The binder, a nanobody, covers a surface of an X8 domain-containing protein where nonpolar side chains on helices lie beside loops bearing charged residues.

Target sequence: MTKYSISSIFILISMLNAGGENFNFANGMITMENPDSWCIAKPSASLEELNYNLIHACITHSCSMIEKDGDCYEPDTLYSHASRAMNRFYADHGKDEFFCNTFFRNSGLIVLSDPSYGSCKYD

Starting binder: QVQLQESGGGSVQAGGSLKLSCAASGRTDSILAMGWFRQAPGQDREFVATILFTGSTYYADSVKGRFTISRDNAKNTGYLQMNSLKPEDTAVYYCAASLRLSLDSTDRADYWGQGTQVTVSS

Here is the predicted structure of the unmutated complex.
């Protein structure tokens, strides 16, 4: 579990509580679920890493949003498709840092600004 | 590197059936899409069908309802079942593979097989 400064805690609580309770402040520790964060591929991720990430993110979860006619099909690039699939996987695993960083062989990047665009909504 | 080898081509009467196979070898774990294209004499190579690693399938309008694409992941082999064949289906059929999540045009194909002739006589 990750500890944060008091300022960071209030920002996270504010952003998370719009739709429900995502962490506990009872003993000075924050128990992490962070709906105000997203996982994308690192800009430096190789084509091999992006390919691996896309396949492994989609094994247990539908990736219809990045297929033809899905809201996240455009742009038709491996980077965009892999990032969106990685984010779905990350969100479905409680936004635990492990499922963006270690799981994707350190080719994932946690961001704090919503990377959604057009009709493509990140979770 | 991925290598693709087609088989199953041949001659058949109109209304008949053929099943094409495409065996993939090499770094096959990187393939996101497998598909088939065809080229009749004097024509450009045209899209026929694709199957994504997710199981989703897509077909050219001219073959919908007659052709079925499938994949055996254990054998790293794709198949094209061609039913109700017409003389217009006569072409060299090429297997293709893509490292991207689309394979509906030739510029999306990263790997090609050598092609197998399909001839449909009336």
């Amino acid at each position: 579990m990750t500890k944060y400064s008091i300022s960071s805690i209030f920002i996270l609580i504010s952003m998370l509580n719009a739709g429900g309770e995502n962490f506990n402040f009872a003993n000075g520790m924050i128990t992490m679920e962070n709906p105000d964060s997203w996982c994308i591929a690192k800009p430096s991720a190789s084509l091999e890493e992006l390919n691996y990430n896309l396949i492994h993110a989609c094994i247990t979860h539908s990736c219809s949003m990045i297929e033809k006619d899905g809201d996240c099909y455009e742009p038709d690039t491996l980077y965009s498709h892999a990032s969106r699939a990685m984010n779905r996987f990350y969100a479905d695993h409680g936004k635990d840092e492990f499922f963006c960083n270690t799981f994707f062989r350190n080719s994932g990047l946690i961001v704090l600004s919503d990377p959604s665009y057009g009709s493509c909504k990140y979770d | 590197q991925v290598q693709l080898q087609e088989s199953g081509g041949g001659s058949v009467q109109a209304g008949g059936s053929l099943k094409l196979s495409c065996a993939a070898s090499g770094r096959t774990d990187s393939i996101l899409a497998m598909g088939w294209f065809r080229q009749a004499p004097g024509q450009d190579r045209e899209f026929v069908a694709t199957i994504l690693f997710t199981g989703s399938t897509y077909y050219a309008d001219s073959v919908k309802g007659r052709f079925t694409i499938s994949r055996d992941n254990a054998k790293n082999t794709g198949y094209l079942q061609m039913n109700s064949l017409k003389p217009e289906d006569t072409a060299v059929y090429y297997c293709a593979a893509s490292l991207r999540l689309s394979l509906d045009s030739t510029d999306r194909a990263d790997y090609w097989g050598q092609g197998t002739q399909v001839t449909v006589s009336s």

The target's helices contribute Leu47, Asn51, Leu54, Ile55, Cys58, Ile66, Leu78 and His81, and its loops add Glu67, Lys68, Tyr73 and Asp76. Numbering is sequential along each chain and follows no antibody scheme. Structures and changes in binding are computed, and none has been confirmed by measurement.

Each design makes swaps in the reference, the best binder so far, which is initially the starting sequence.

## Design 1

What does p.Arg108His in CDR3 do? Predicted binding is essentially unchanged, so the reference stays. A salt bridge to target Asp76 becomes a hydrogen bond, suggesting that arginine is dispensable here.

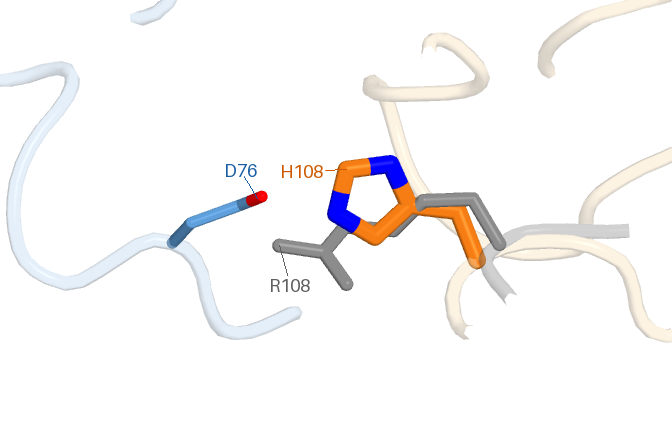
The p.Arg108His swap is shown with the old side chain gray, the new one orange and target Asp76 blue. Throughout, dashed lines are the polar contacts of just the one model drawn; only those that persist from model to model count as bonds in the text.

## Design 2

Does p.Asp29Asn in CDR1 matter? Predicted binding is about the same, and the swap is dropped. Both side chains only graze target Asn51 and Ile55, which may explain why removing the charge matters little.

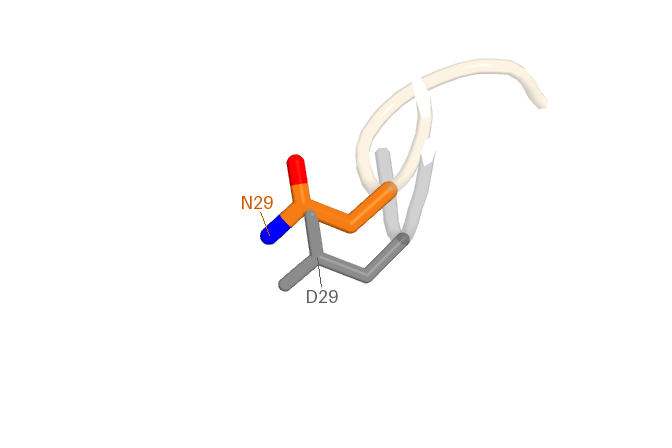
The p.Asp29Asn swap has no target residue close enough to draw.

## Design 3

How does p.Phe53Tyr in CDR2 fare? The design is predicted to bind far worse and is discarded. Binder Phe53 rests against target Leu54, Ile55 and Cys58, whereas the tyrosine variant cannot be placed reliably. The added hydroxyl may suit this nonpolar patch poorly.

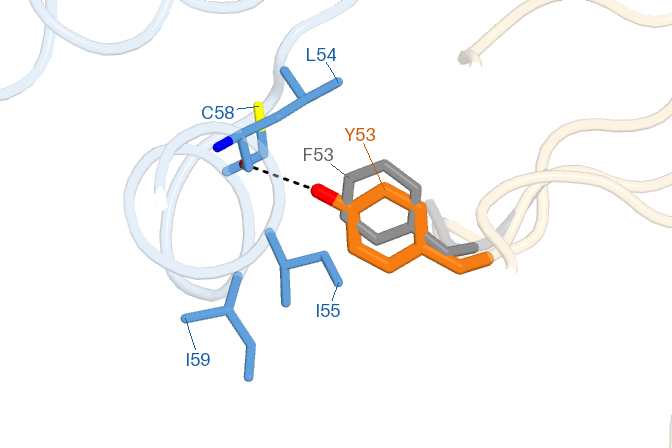
The p.Phe53Tyr swap appears with target Leu54, Ile55, Cys58 and Ile59.

## Design 4

What follows from p.Thr54Asn in CDR2? Predicted binding is greatly reduced, so threonine stays. It hydrogen-bonds to target Glu67, and asparagine's different shape may not fit, although the variant yields no dependable structure to check.

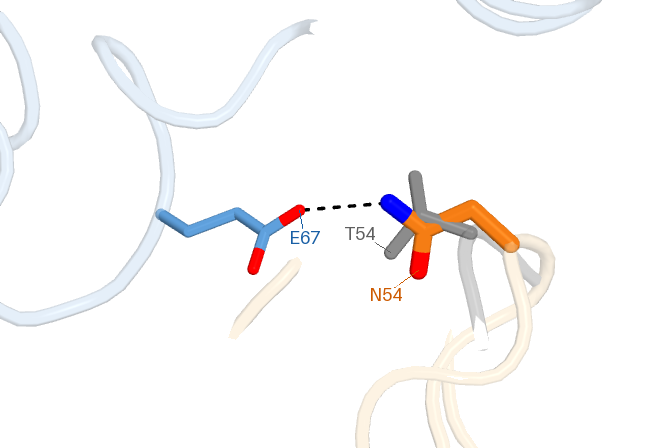
The p.Thr54Asn swap is drawn with target Glu67.

## Design 5

What happens when p.Asp29Leu accompanies p.Leu101Ile? Predicted binding is improved, and both enter the reference. Binder position 29 still only brushes target Asn51 and Ile55. In CDR3, Ile101 keeps leucine's contact with target Ile66 and adds Tyr73 and His81. Better packing is a plausible cause, but neither swap is tested alone.

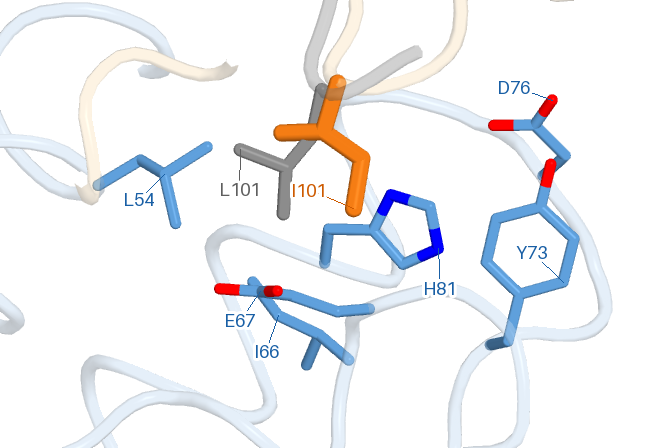
The p.Leu101Ile swap appears among target residues including Ile66, Tyr73 and His81.

## Design 6

How do p.Arg27Leu and p.Ser56Arg perform together? They leave predicted binding roughly unchanged, and neither is kept. Binder Arg56 replaces a hydrogen bond to target Glu67 with a salt bridge and packing, while Leu27 forfeits the salt bridge to target Glu48. Elsewhere, binder Leu29 reaches target Leu47, Phe53 leaves target Leu54, and Tyr58 loses its hydrogen bond to target Glu67. Gains and losses may cancel.

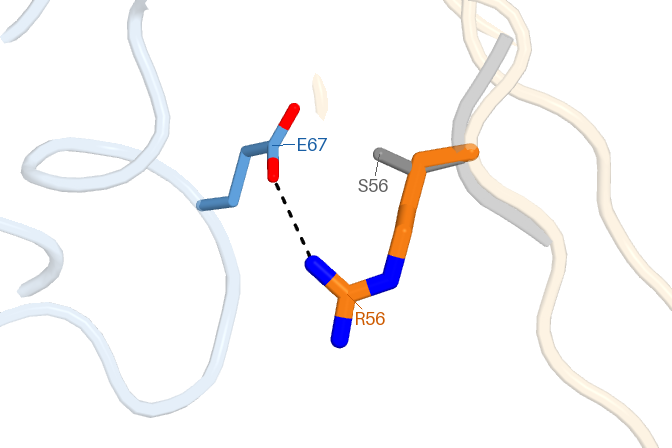
The p.Ser56Arg swap is shown beside target Glu67.

## Design 7

What about p.Leu32His with p.Arg108Lys? This pair is predicted to bind far worse and is set aside. In the reference, binder Leu32 lies against target Leu54 and Ile55, and Arg108 pairs with target Asp76. The variant's placement is uncertain. Polar histidine on a nonpolar patch is the likelier culprit, though the swaps cannot be separated.

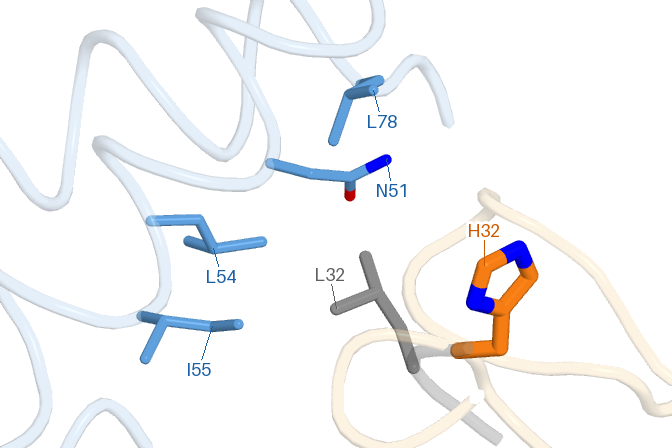
The p.Leu32His swap appears with target Asn51, Leu54, Ile55 and Leu78.

## Design 8

Where do p.Arg27Pro and p.Ile101Trp lead? Predicted binding is sharply reduced, and the reference stands. Tryptophan keeps target Ile66 and His81, loses Tyr73, adds Leu54, Cys63 and Glu67, and hydrogen-bonds to the Ile66 backbone. Binder Arg108 also gains a bond to the backbone of target Asp76.

However, proline gives up the salt bridge to target Glu48, and binder Thr54 loses its hydrogen bond to target Glu67. Tryptophan's bulk or proline's rigidity could outweigh the new contacts.

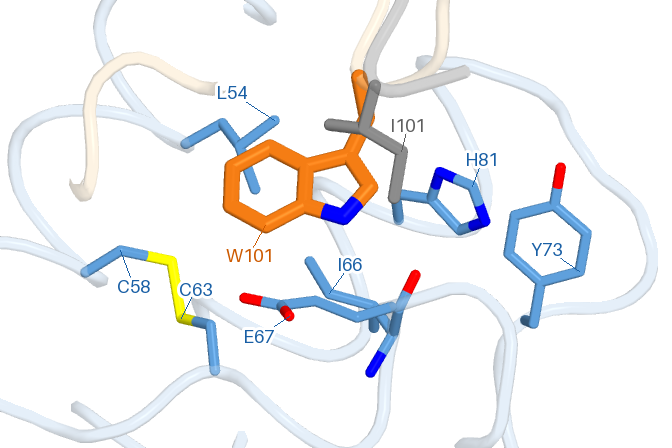
The p.Ile101Trp swap is drawn among target residues including Leu54, Cys63, Ile66, Glu67 and His81.

## Design 9

What does p.Ser56Asn change? Predicted binding is reduced, so serine remains. Asparagine still hydrogen-bonds to target Glu67 and also leans against it, so the contacts do not explain the loss.

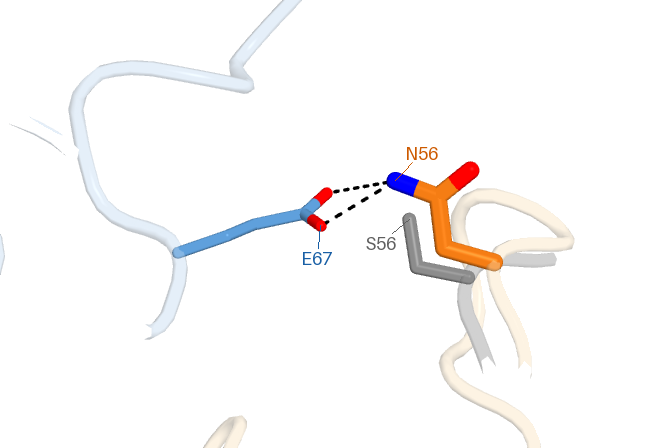
The p.Ser56Asn swap appears beside target Glu67.

## Design 10

How does p.Phe53Trp compare with the reference? It is predicted to bind much worse and is dropped. Tryptophan retains target Leu54 and Cys58 but loses Ile55, suggesting that the larger ring fits this surface less well.

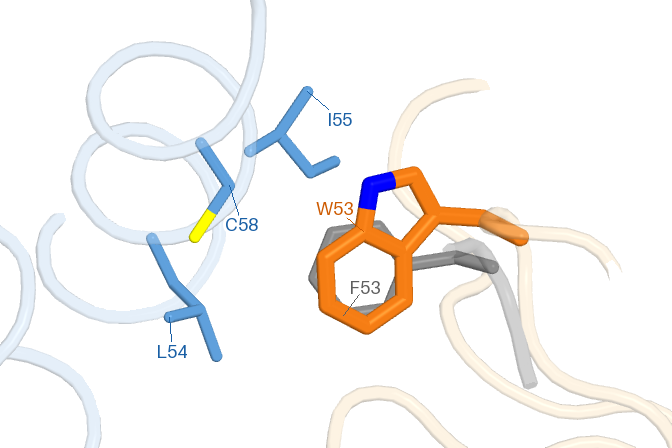
The p.Phe53Trp swap is shown with target Leu54, Ile55 and Cys58.

## Design 11

What is the effect of p.Asp104Phe in CDR3? The design is predicted to bind better and becomes the reference. Binder Asp104, originally salt-bridged to target Lys68, hardly reaches it by this stage. Phenylalanine settles against that lysine, probably using the hydrocarbon part of its side chain.

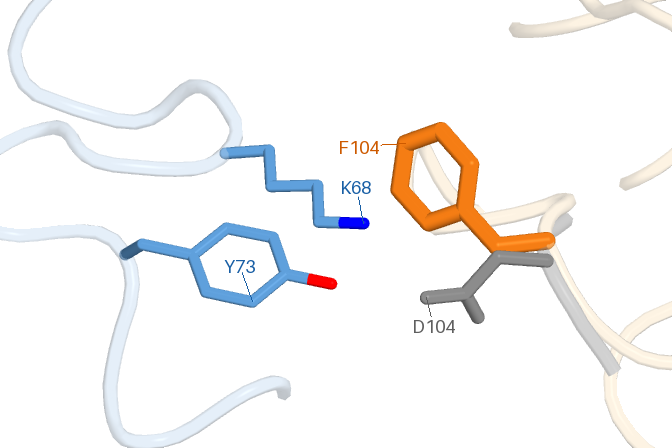
The p.Asp104Phe swap appears with target Lys68 and Tyr73.

## Design 12

And p.Ser102Asp in the same loop? Predicted binding is greatly reduced, so serine is retained. It touches target Tyr73 and hydrogen-bonds to Asp76. Aspartate keeps the Tyr73 contact and adds a hydrogen bond there, but sets a negative charge beside Asp76, probably trading a useful bond for repulsion.

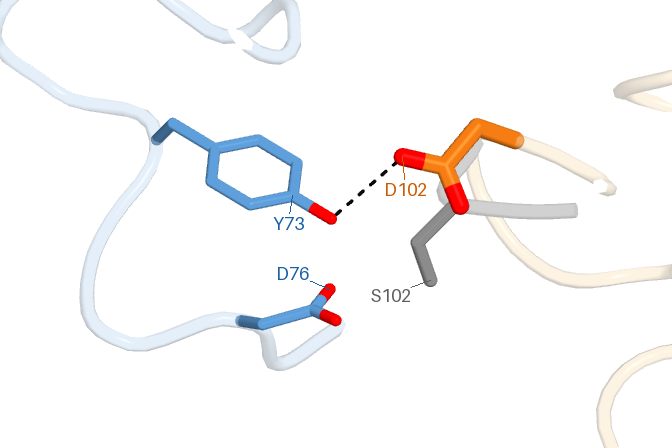
The p.Ser102Asp swap is drawn with target Tyr73 and Asp76.

## Design 13

What comes of the charge reversal p.Arg108Asp? Predicted binding is improved, and the swap joins the reference. Locally this looks unfavorable, since a salt bridge to target Asp76 gives way to neighboring negative charges. But binder Arg100 now pairs with that aspartate, and binder Ser102 gains a hydrogen bond to target Tyr73. This rearrangement seems to more than repay the cost.

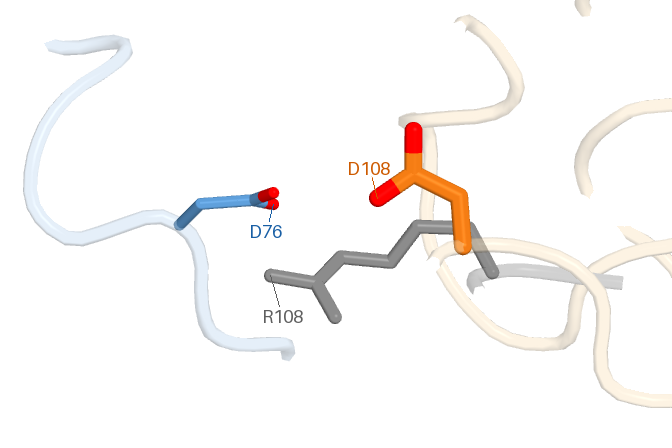
The p.Arg108Asp swap is shown near target Asp76.

## Design 14

How does p.Ser30Tyr combine with p.Phe53Met? The design is predicted to bind far worse, and neither swap is kept. Tyrosine preserves the backbone hydrogen bond to target Asn51, lies against Asn51 and Glu48, and hydrogen-bonds to Glu48. Methionine holds target Ile55 but loses Leu54 and Cys58, while binder Ser102 loses its bond to target Tyr73. Earlier results point toward the loss of binder Phe53, although this pair cannot prove it.

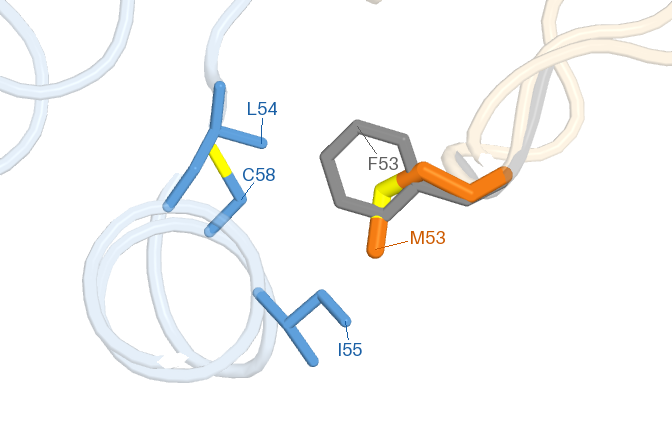
The p.Phe53Met swap appears with target Leu54, Ile55 and Cys58.

## Design 15

What results from p.Arg100Thr in CDR3? Predicted binding is reduced, so arginine stays. Threonine loses the salt bridge to target Asp76 and only skims Leu78, supporting the idea that this bridge matters once binder position 108 is aspartate.

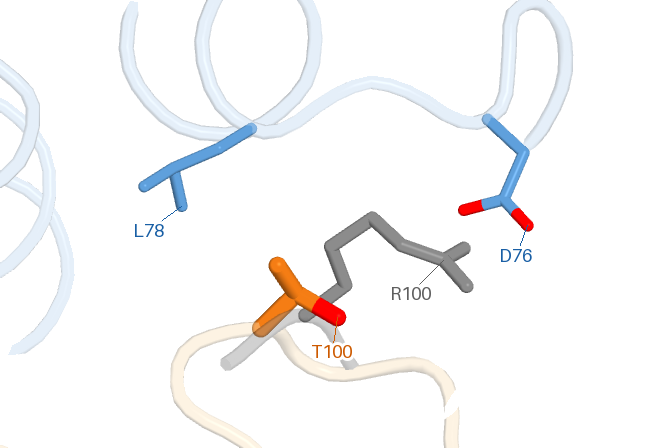
The p.Arg100Thr swap is drawn with target Asp76 and Leu78.

## What this target wants

Design 13 is the overall best, carrying p.Asp29Leu, p.Leu101Ile, p.Asp104Phe and p.Arg108Asp. It is predicted to bind far better than the start, and its interface is modelled with confidence.

Final binder: QVQLQESGGGSVQAGGSLKLSCAASGRTLSILAMGWFRQAPGQDREFVATILFTGSTYYADSVKGRFTISRDNAKNTGYLQMNSLKPEDTAVYYCAASLRISLFSTDDADYWGQGTQVTVSS

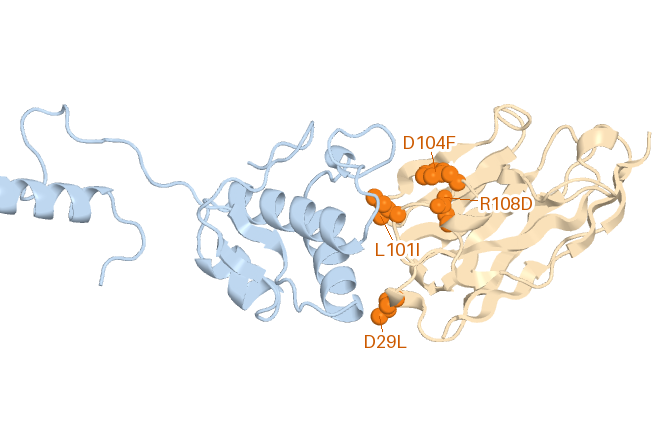
The final complex shows the target pale blue, the binder pale orange and the changed side chains as orange spheres.

On the target's helices, the predictions favor well-fitted nonpolar binder side chains: Phe53 against target Leu54, Ile55 and Cys58, and probably Leu32 against Ile55 and Ile101 against Ile66 and His81. The last two, like binder Leu29, are supported only by paired swaps.

On the target's loops, they favor small hydroxyl-bearing side chains, with binder Thr54 and Ser56 bonding to target Glu67, and binder Ser102 to target Tyr73 and Asp76. Binder Phe104 suits target Lys68, and target Asp76 appears best served by binder Arg100, with aspartate at 108.

The predictions argue against replacing binder Phe53, even with another aromatic, and against asparagine at 54 or 56 or aspartate at 102. Histidine at 32 and tryptophan at 101 are also suspect. Extra contacts alone do not ensure better predicted binding, so each swap needs judging by its effect on the whole interface.